A tryptophan sits on the helical flank of a hemerythrin from Rhodospirillales, among greasy side chains, scattered charges and loops. That flank is the site for an 85-residue minibinder, which lays two helices against it.

The target sequence: MPLIQWTDDFLIGHTAIDYDHQMLVNITNQVYDMKNAPKVSNAQIGQCMKQLVDYVERHFRREEEIFGATDYPLTDSHKKMHRDLEKVAREIYDLYRREPDLLNFGEVTEFLKRWLLDHILKHDMGYKPYLKG

The starting binder: MSDDEEAKELLAMLTRIMKGEDEFQDYASKEYPNYKKNGSPEDVEEFKEEVQEEYDKMSDAYGNLAKAFIRRMMRRIRRRRRRRR

A model of the two together, with the target as the first chain:
């Protein structure tokens, strides 16, 4: 069973955002699945975590361009939240790179799910009404 | 409290703050059209400022809990390094 099962309830209704959200779910599930896979190296997991963090940063810039062009009143605050999320995600990746054997991988993946992905999928619904006009 | 229970408690607190943020955004999105329809431009701007202030408070609380979780991870790393010696 995947860590996050995609449902259409997550759809924002914008093609680029919905594609990004599905990709983020897929990458997050891949990081999670590696803990259950035999003979997966720390380097392989670290590379997948790097892909996740890098994709998040690109996604947030696309998202900010999209909702920033609307009457969404929380544009500035939402951008600030994105910077905080990026900083925390990058810090976790750096900790994993330095001390992969000493981190609890289960706690890391659960934190990434709740801090990063649940927030993205649920919190981004706040601007959904503003995209259609 | 065990390390597992501490981690679960911190994650539960993050979840409660996120739920509060979601509820607040839902409130703001329902009330904003009312202010645009019935309020002066000044009323609309005041509403936006109040909404931003509340959102910033929740965002700060969320960030502080995330930092506490990171500090917990660093503390556990330092303990495990000492035990390996």

Every structure here, and every change in binding, comes from computation rather than measurement. In each round a script makes substitutions in the best binder so far, which we call the baseline.

## Round 1: M74Y

What does M74Y do to recognition of the target? Recognition is predicted to improve. On the binder's second helix, methionine and tyrosine both rest against the target's L95. The ring may simply cover that leucine better, though the contacts alone don't settle it. Y74 joins the baseline.

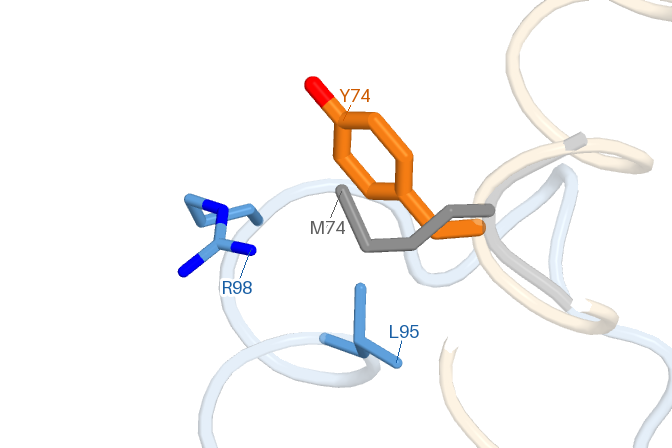
M74Y beside the target's L95 and R98, with the old side chain gray, the new one orange and target residues blue. These views use one predicted model apiece and draw its polar contacts as dashes; some don't hold up in repeat predictions, and the text doesn't count them.

## Round 2: L11F/I77A

Were the binder to carry L11F/I77A, how would it fare? Likely worse than the baseline, in the model. On the first helix, F11 keeps leucine's contacts with the target's F111 and R114 but loses a backbone hydrogen bond to R114. On the second, I77 reaches the target's L95, E99, L102 and L103, whereas alanine touches only L102. That lost packing is a plausible cost, though either substitution could be responsible.

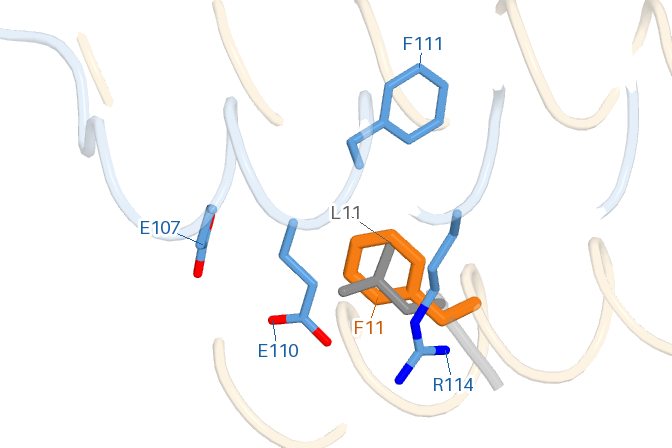
L11F with the target's E107, E110, F111 and R114.

## Round 3: M73G

Following M73G, how does binding compare with the baseline? It is predicted to be far worse. The binder's M73 nestles among the target's L95, L103 and V108, and with glycine the model cannot place the binder reliably. Glycine probably both empties this hydrophobic patch and loosens the helix.

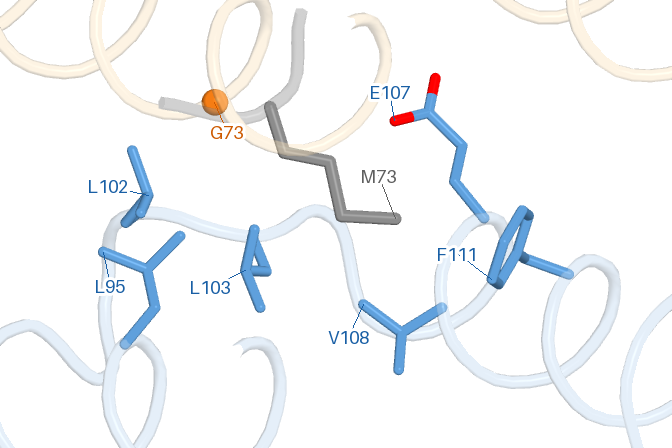
M73G with the target's L95, L103, V108 and their neighbours.

## Round 4: A7E/Y55L/Y74F

Would you expect A7E/Y55L/Y74F to help the binder engage? No, it is predicted to hinder engagement badly, and no dependable pose emerges. Glutamate replaces an alanine that grazes the target's E107, inviting repulsion. Leucine replaces a tyrosine that lies on the target's L74 and S77 and hydrogen-bonds to H123. F74 drops the hydroxyl from the ring beside the target's L95. The blame can't be divided.

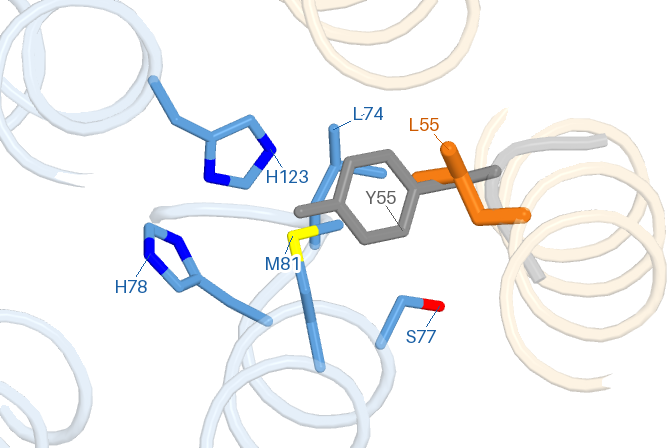
Y55L with the target's L74, S77, M81 and H123.

## Round 5: Q52W

How does Q52W affect recognition? It suffers in the prediction. From the second helix, Q52 hydrogen-bonds to the backbone of the target's P73 and leans on L74. Tryptophan touches both loop residues but gives up the bond, suggesting that extra bulk is a poor trade for a polar partner here.

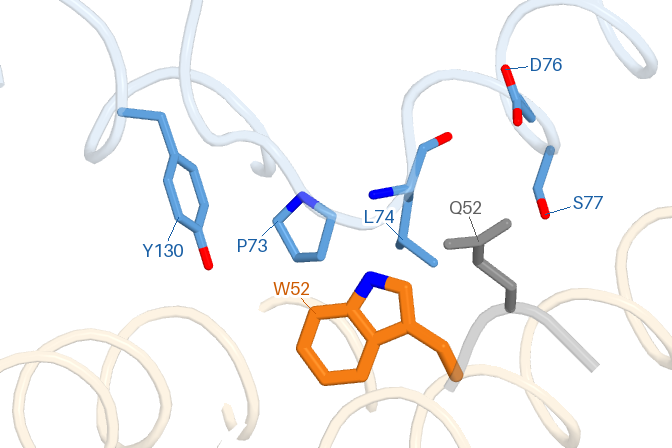
Q52W with the target's P73, L74 and S77.

## Round 6: K36Q/F69Y

How would a binder with K36Q/F69Y fare? Far worse than the baseline, by prediction, with its position left uncertain. Glutamine removes the charge behind K36's salt bridge to the target's D71. Tyrosine adds a hydroxyl to a ring that sits against the target's F111, where a polar group may be unwelcome. Either could do the damage.

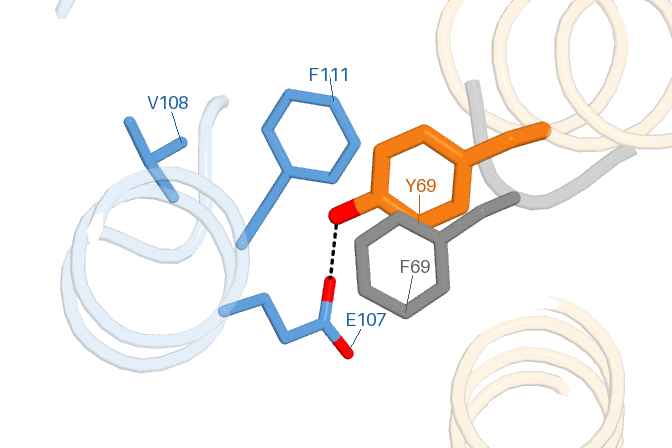
F69Y with the target's E107, V108 and F111.

## Round 7: F69L

With F69L alone, how does binding compare? It is computed to be worse, and the binder has no convincing placement. Leucine is still hydrophobic, but it lacks the flat face that phenylalanine offers the target's F111. Together with the previous round, this hints at a preference for a plain aromatic ring.

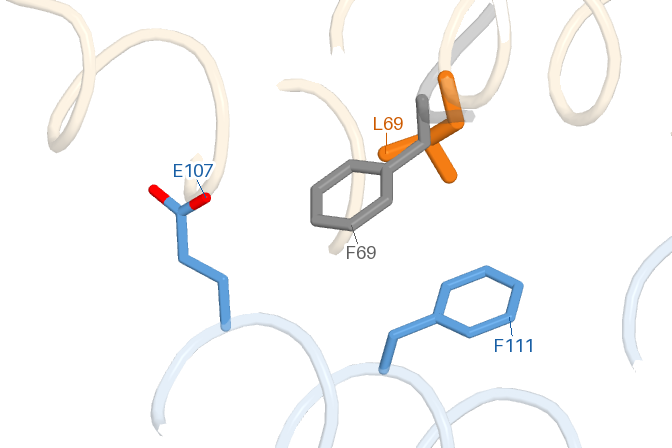
F69L with the target's E107 and F111.

## Round 8: E6R/Y55F/R80Y

Should E6R/Y55F/R80Y help engagement? Yes, the model says it should. Binder position 6 has no lasting contact with either side chain. F55 stays on the target's L74 and S77 and now lies against H123 instead of hydrogen-bonding to it. Y80 keeps arginine's contact with the target's L102 without the bond to its backbone.

Hydrophobic rings may suit these leucines, but no single substitution can claim the gain. All three enter the baseline.

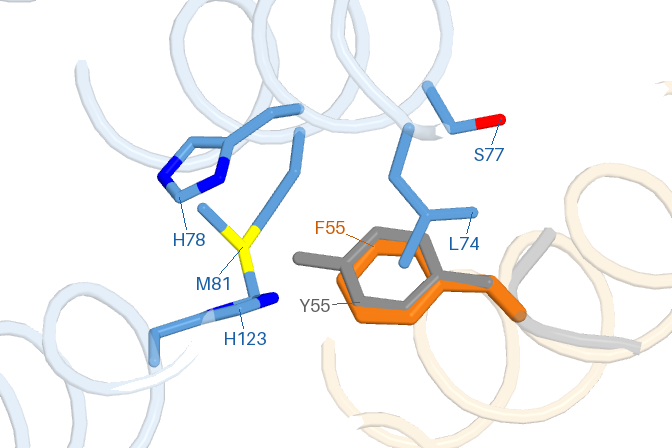
Y55F with the target's L74, S77, M81 and H123.

## Round 9: M18L/Y62W

What is the effect of M18L/Y62W on recognition? It is expected to suffer. The binder's L18 keeps methionine's contact with the target's D118 but swaps K122 for H119. W62 gives up tyrosine's hydrogen bond to D118, instead reaching the target's L85 and W115 and bonding to H119. The new contacts apparently don't repay what the pair loses.

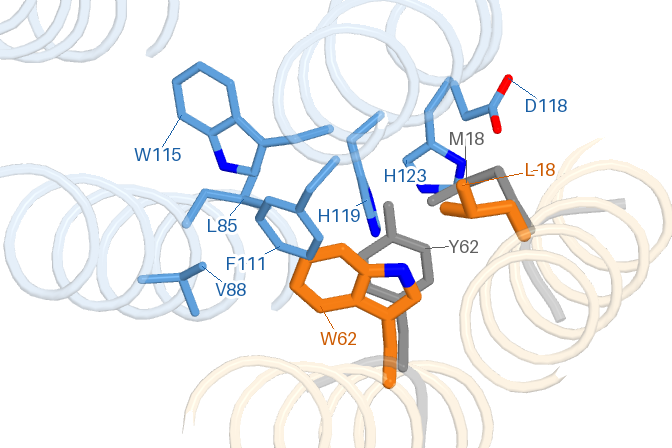
Y62W and M18L with the target's L85, W115, D118 and H119.

## Round 10: Y32R/F69L/Y80F

Were the binder to carry Y32R/F69L/Y80F, how would it do? Likely far worse, as the model finds no trustworthy arrangement. Arginine replaces a first-helix ring that spans the target's D71, P73 and Y130, while F80 removes a hydroxyl near the target's L102. F69L already scores against the binder on its own, so the other two are hard to judge.

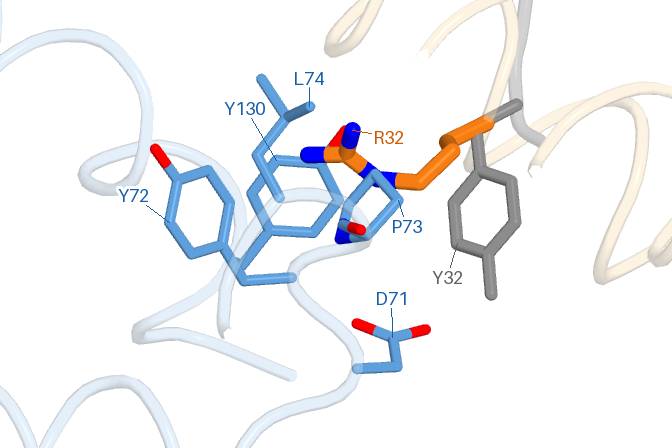
Y32R, laid onto the baseline's pose, with the target's D71, P73 and Y130.

## Round 11: S59G/Y62F

Following S59G/Y62F, how does binding compare? It is predicted to be far worse. Like serine, G59 only brushes the target near M81. F62 touches the target's L85 but cannot hydrogen-bond to D118, and farther along the helix the binder's R72 loses its salt bridge to the target's E107.

Both replacements for Y62 forfeit the D118 bond, which suggests that it matters. Neither comes alone, though, and glycine may also weaken the helix.

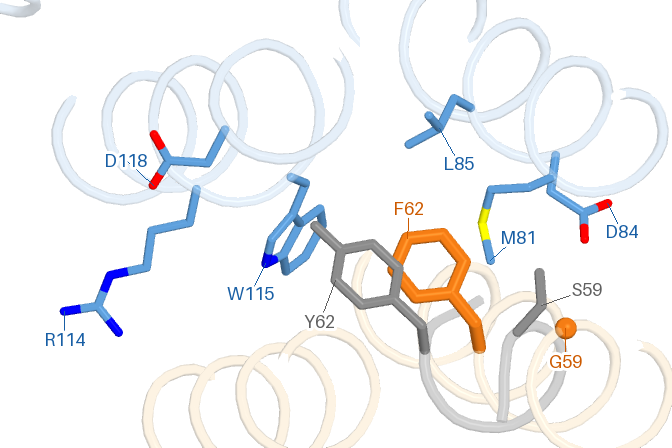
Y62F and S59G with the target's M81, L85 and D118.

## Round 12: T15I

Would you expect T15I to help? No, it should greatly hinder engagement, according to the model, which no longer settles on a pose. On the first helix, T15 hydrogen-bonds to the target's R114. Isoleucine is similarly branched but larger and lacks the hydroxyl, so it probably fits poorly among these charged neighbours.

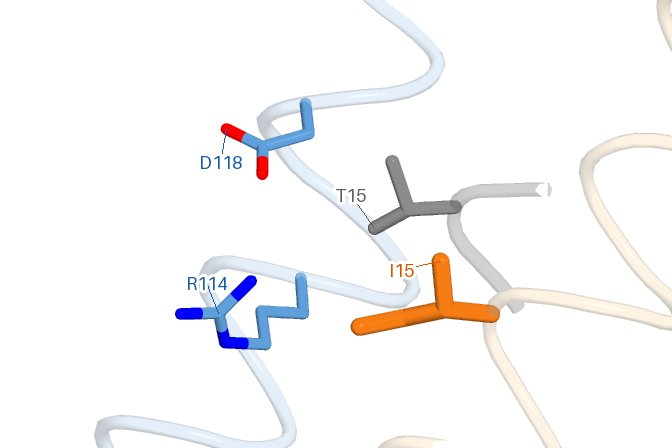
T15I with the target's R114 and D118.

## Round 13: K48R

What does K48R do to recognition? Predicted recognition declines. Lysine and arginine both carry a positive charge, and both lie from the binder's second helix against the target's P73. The contacts offer no explanation for the drop.

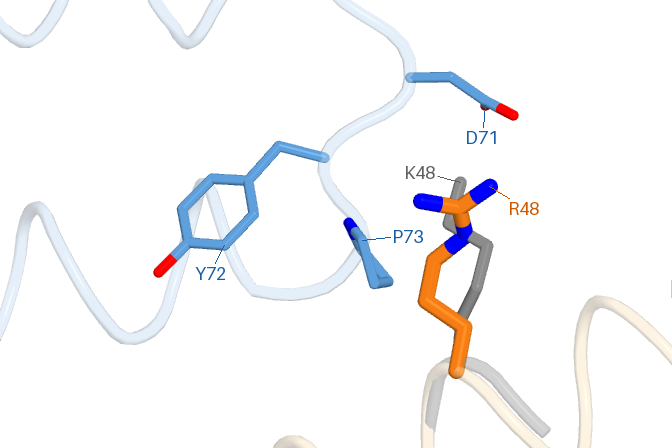
K48R with the target's D71, Y72 and P73.

## Round 14: Y80W

How would the binder fare with Y80W? Far worse than the baseline, the prediction says. Tryptophan still meets the target's L102, but elsewhere the binder's I77 loses the target's L95, and its S29 loses the target's Y130. The larger ring may nudge the whole binder out of its seat.

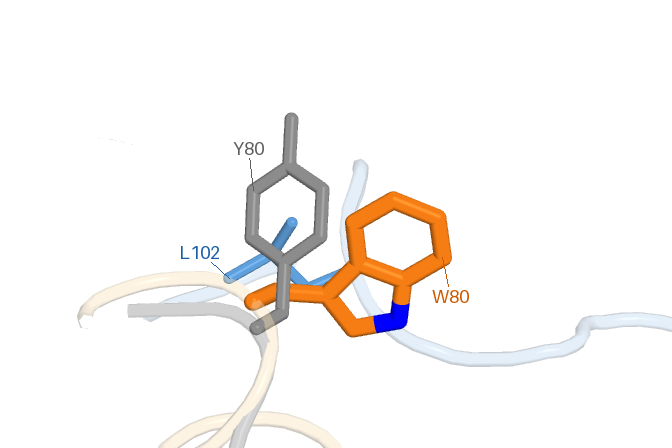
Y80W with the target's L102.

## Round 15: S29V

After S29V, how does binding compare? It is predicted to be better. Serine on the first helix touches the target's Y130. Valine keeps that contact, reaches G126 and gains a hydrogen bond from its backbone to Y130. The binder's Q52 also picks up bonds to the backbone of the target's D76 and S77. A small hydrophobic group seems to fill this spot more snugly, and V29 carries forward.

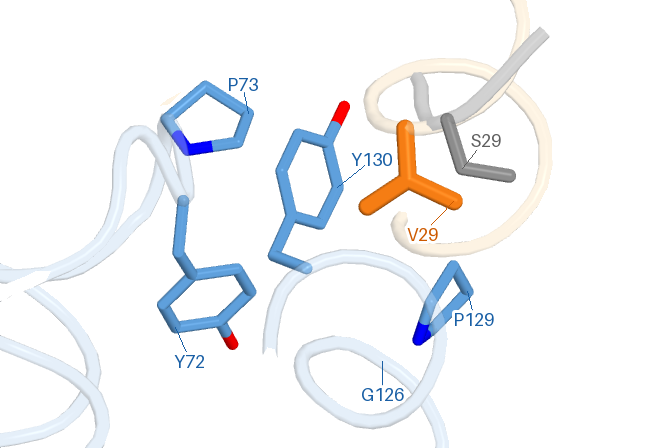
S29V with the target's G126, P129 and Y130.

## Round 16: A7V/M18A

Should A7V/M18A help the binder engage? Yes, an improvement is predicted. V7 rests on the target's E107, which alanine only skims. A18 keeps the target's D118 and K122 but lets go of H123. Nearby, the binder's L11 reaches the target's E110 and its T15 hydrogen-bonds to D118, although V29 loses its backbone bond.

The first helix may be settling into a better fit, with the credit belonging to the pair. Both join the baseline.

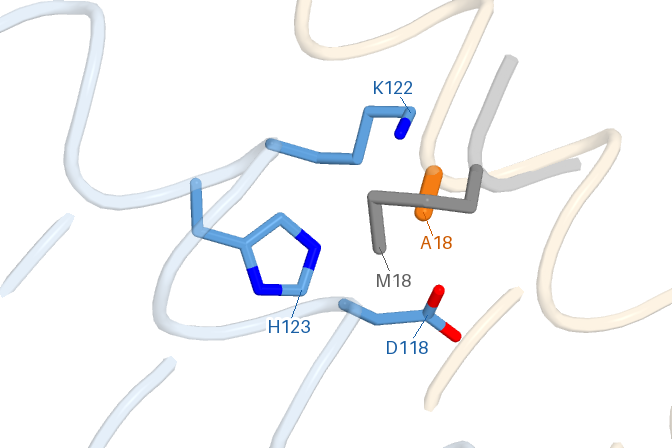
M18A with the target's D118, K122 and H123.

## Round 17: Y32D

How does Y32D affect recognition? It suffers severely in the model, leaving the binder without a clear position. The binder's Y32 hydrogen-bonds to the target's D71 and lies across D71 and P73. Aspartate removes the ring and brings a negative charge toward another, both plausible penalties.

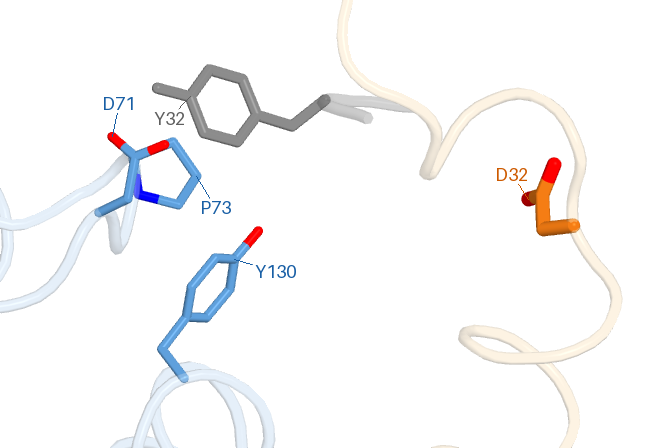
Y32D, laid onto the baseline's pose, with the target's D71, P73 and Y130.

## Round 18: E21T/Y32R

Were the binder to carry E21T/Y32R, how would it fare? Likely far worse, with no reliable pose computed. Threonine shortens a first-helix side chain that touches and hydrogen-bonds to the target's H123. R32 could in principle pair with the target's D71, yet designs with either charge at this position do badly. Losing the tyrosine is the common thread, though arginine never appears alone.

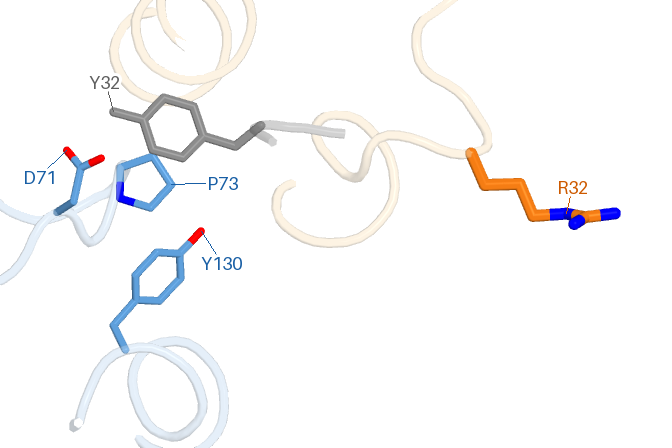
Y32R, laid onto the baseline's pose, with the target's D71, P73 and Y130.

## Round 19: L11I/A12D/S59L

Following L11I/A12D/S59L, how does binding compare? It is expected to be worse. The binder's I11 keeps the target's E110 and R114 but loses F111. Alanine at 12 grazes R114, while aspartate finds no stable partner. L59 adds the target's S77 to serine's contact with M81, but the binder's F55 loses M81, Y62 loses L85, and T15 loses its D118 bond. Crowding may contribute, although the three effects can't be separated.

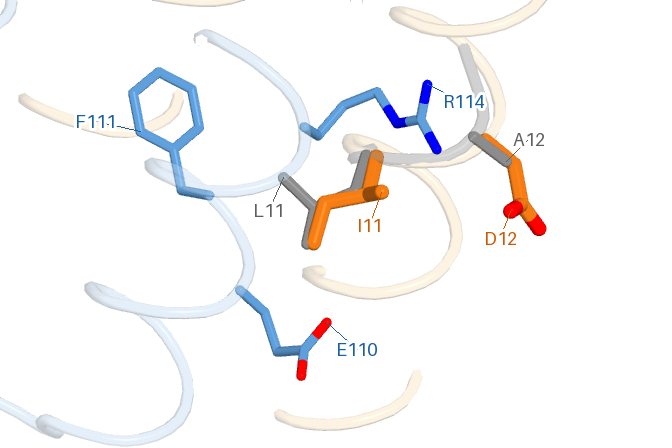
L11I and A12D with the target's E110, F111 and R114.

## What this target wants

The best design comes from round 16. It carries E6R/A7V/M18A/S29V/Y55F/M74Y/R80Y and is predicted to bind far better than the start, with a confidently modelled interface.

Its sequence: MSDDERVKELLAMLTRIAKGEDEFQDYAVKEYPNYKKNGSPEDVEEFKEEVQEEFDKMSDAYGNLAKAFIRRMYRRIRRYRRRRR

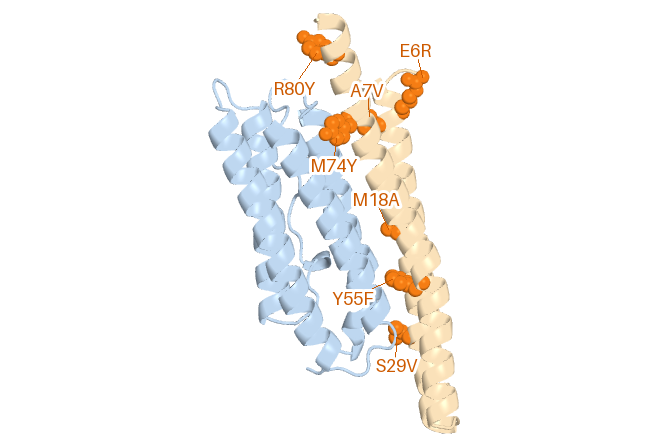
The final complex, with the target pale blue, the binder pale orange and side chains that differ from the start as orange spheres.

The predictions favor a hydrophobic strip along the binder's second helix: phenylalanine at 69 against the target's F111, methionine at 73 among L95, L103 and V108, and tyrosine at 74 on L95, where it ends up also hydrogen-bonding to R98. On the first helix, they favor valine at 29 against the target's Y130. The binder's V7, A18, F55 and Y80 belong to favored combinations, and L11 and I77 look worth keeping, but that evidence comes from grouped substitutions.

Polar contacts appear to position this packing. The model prefers the binder's T15 near the target's R114 and D118, its Y32 on D71 and P73, and its Q52 along the target backbone nearby. Less certainly, it prefers Y62 bonded to the target's D118. Salt bridges persist from the binder's K36 to the target's D71, from R72 and R76 to E107, and from R81 to E99, though none is tested alone.

The predictions argue against glycine at binder position 73, charge in place of the ring at 32, and tryptophan at 52 or 80. They also disfavor the mild-looking T15I, K48R and F69L, so a similar side chain is no guarantee of a similar fit.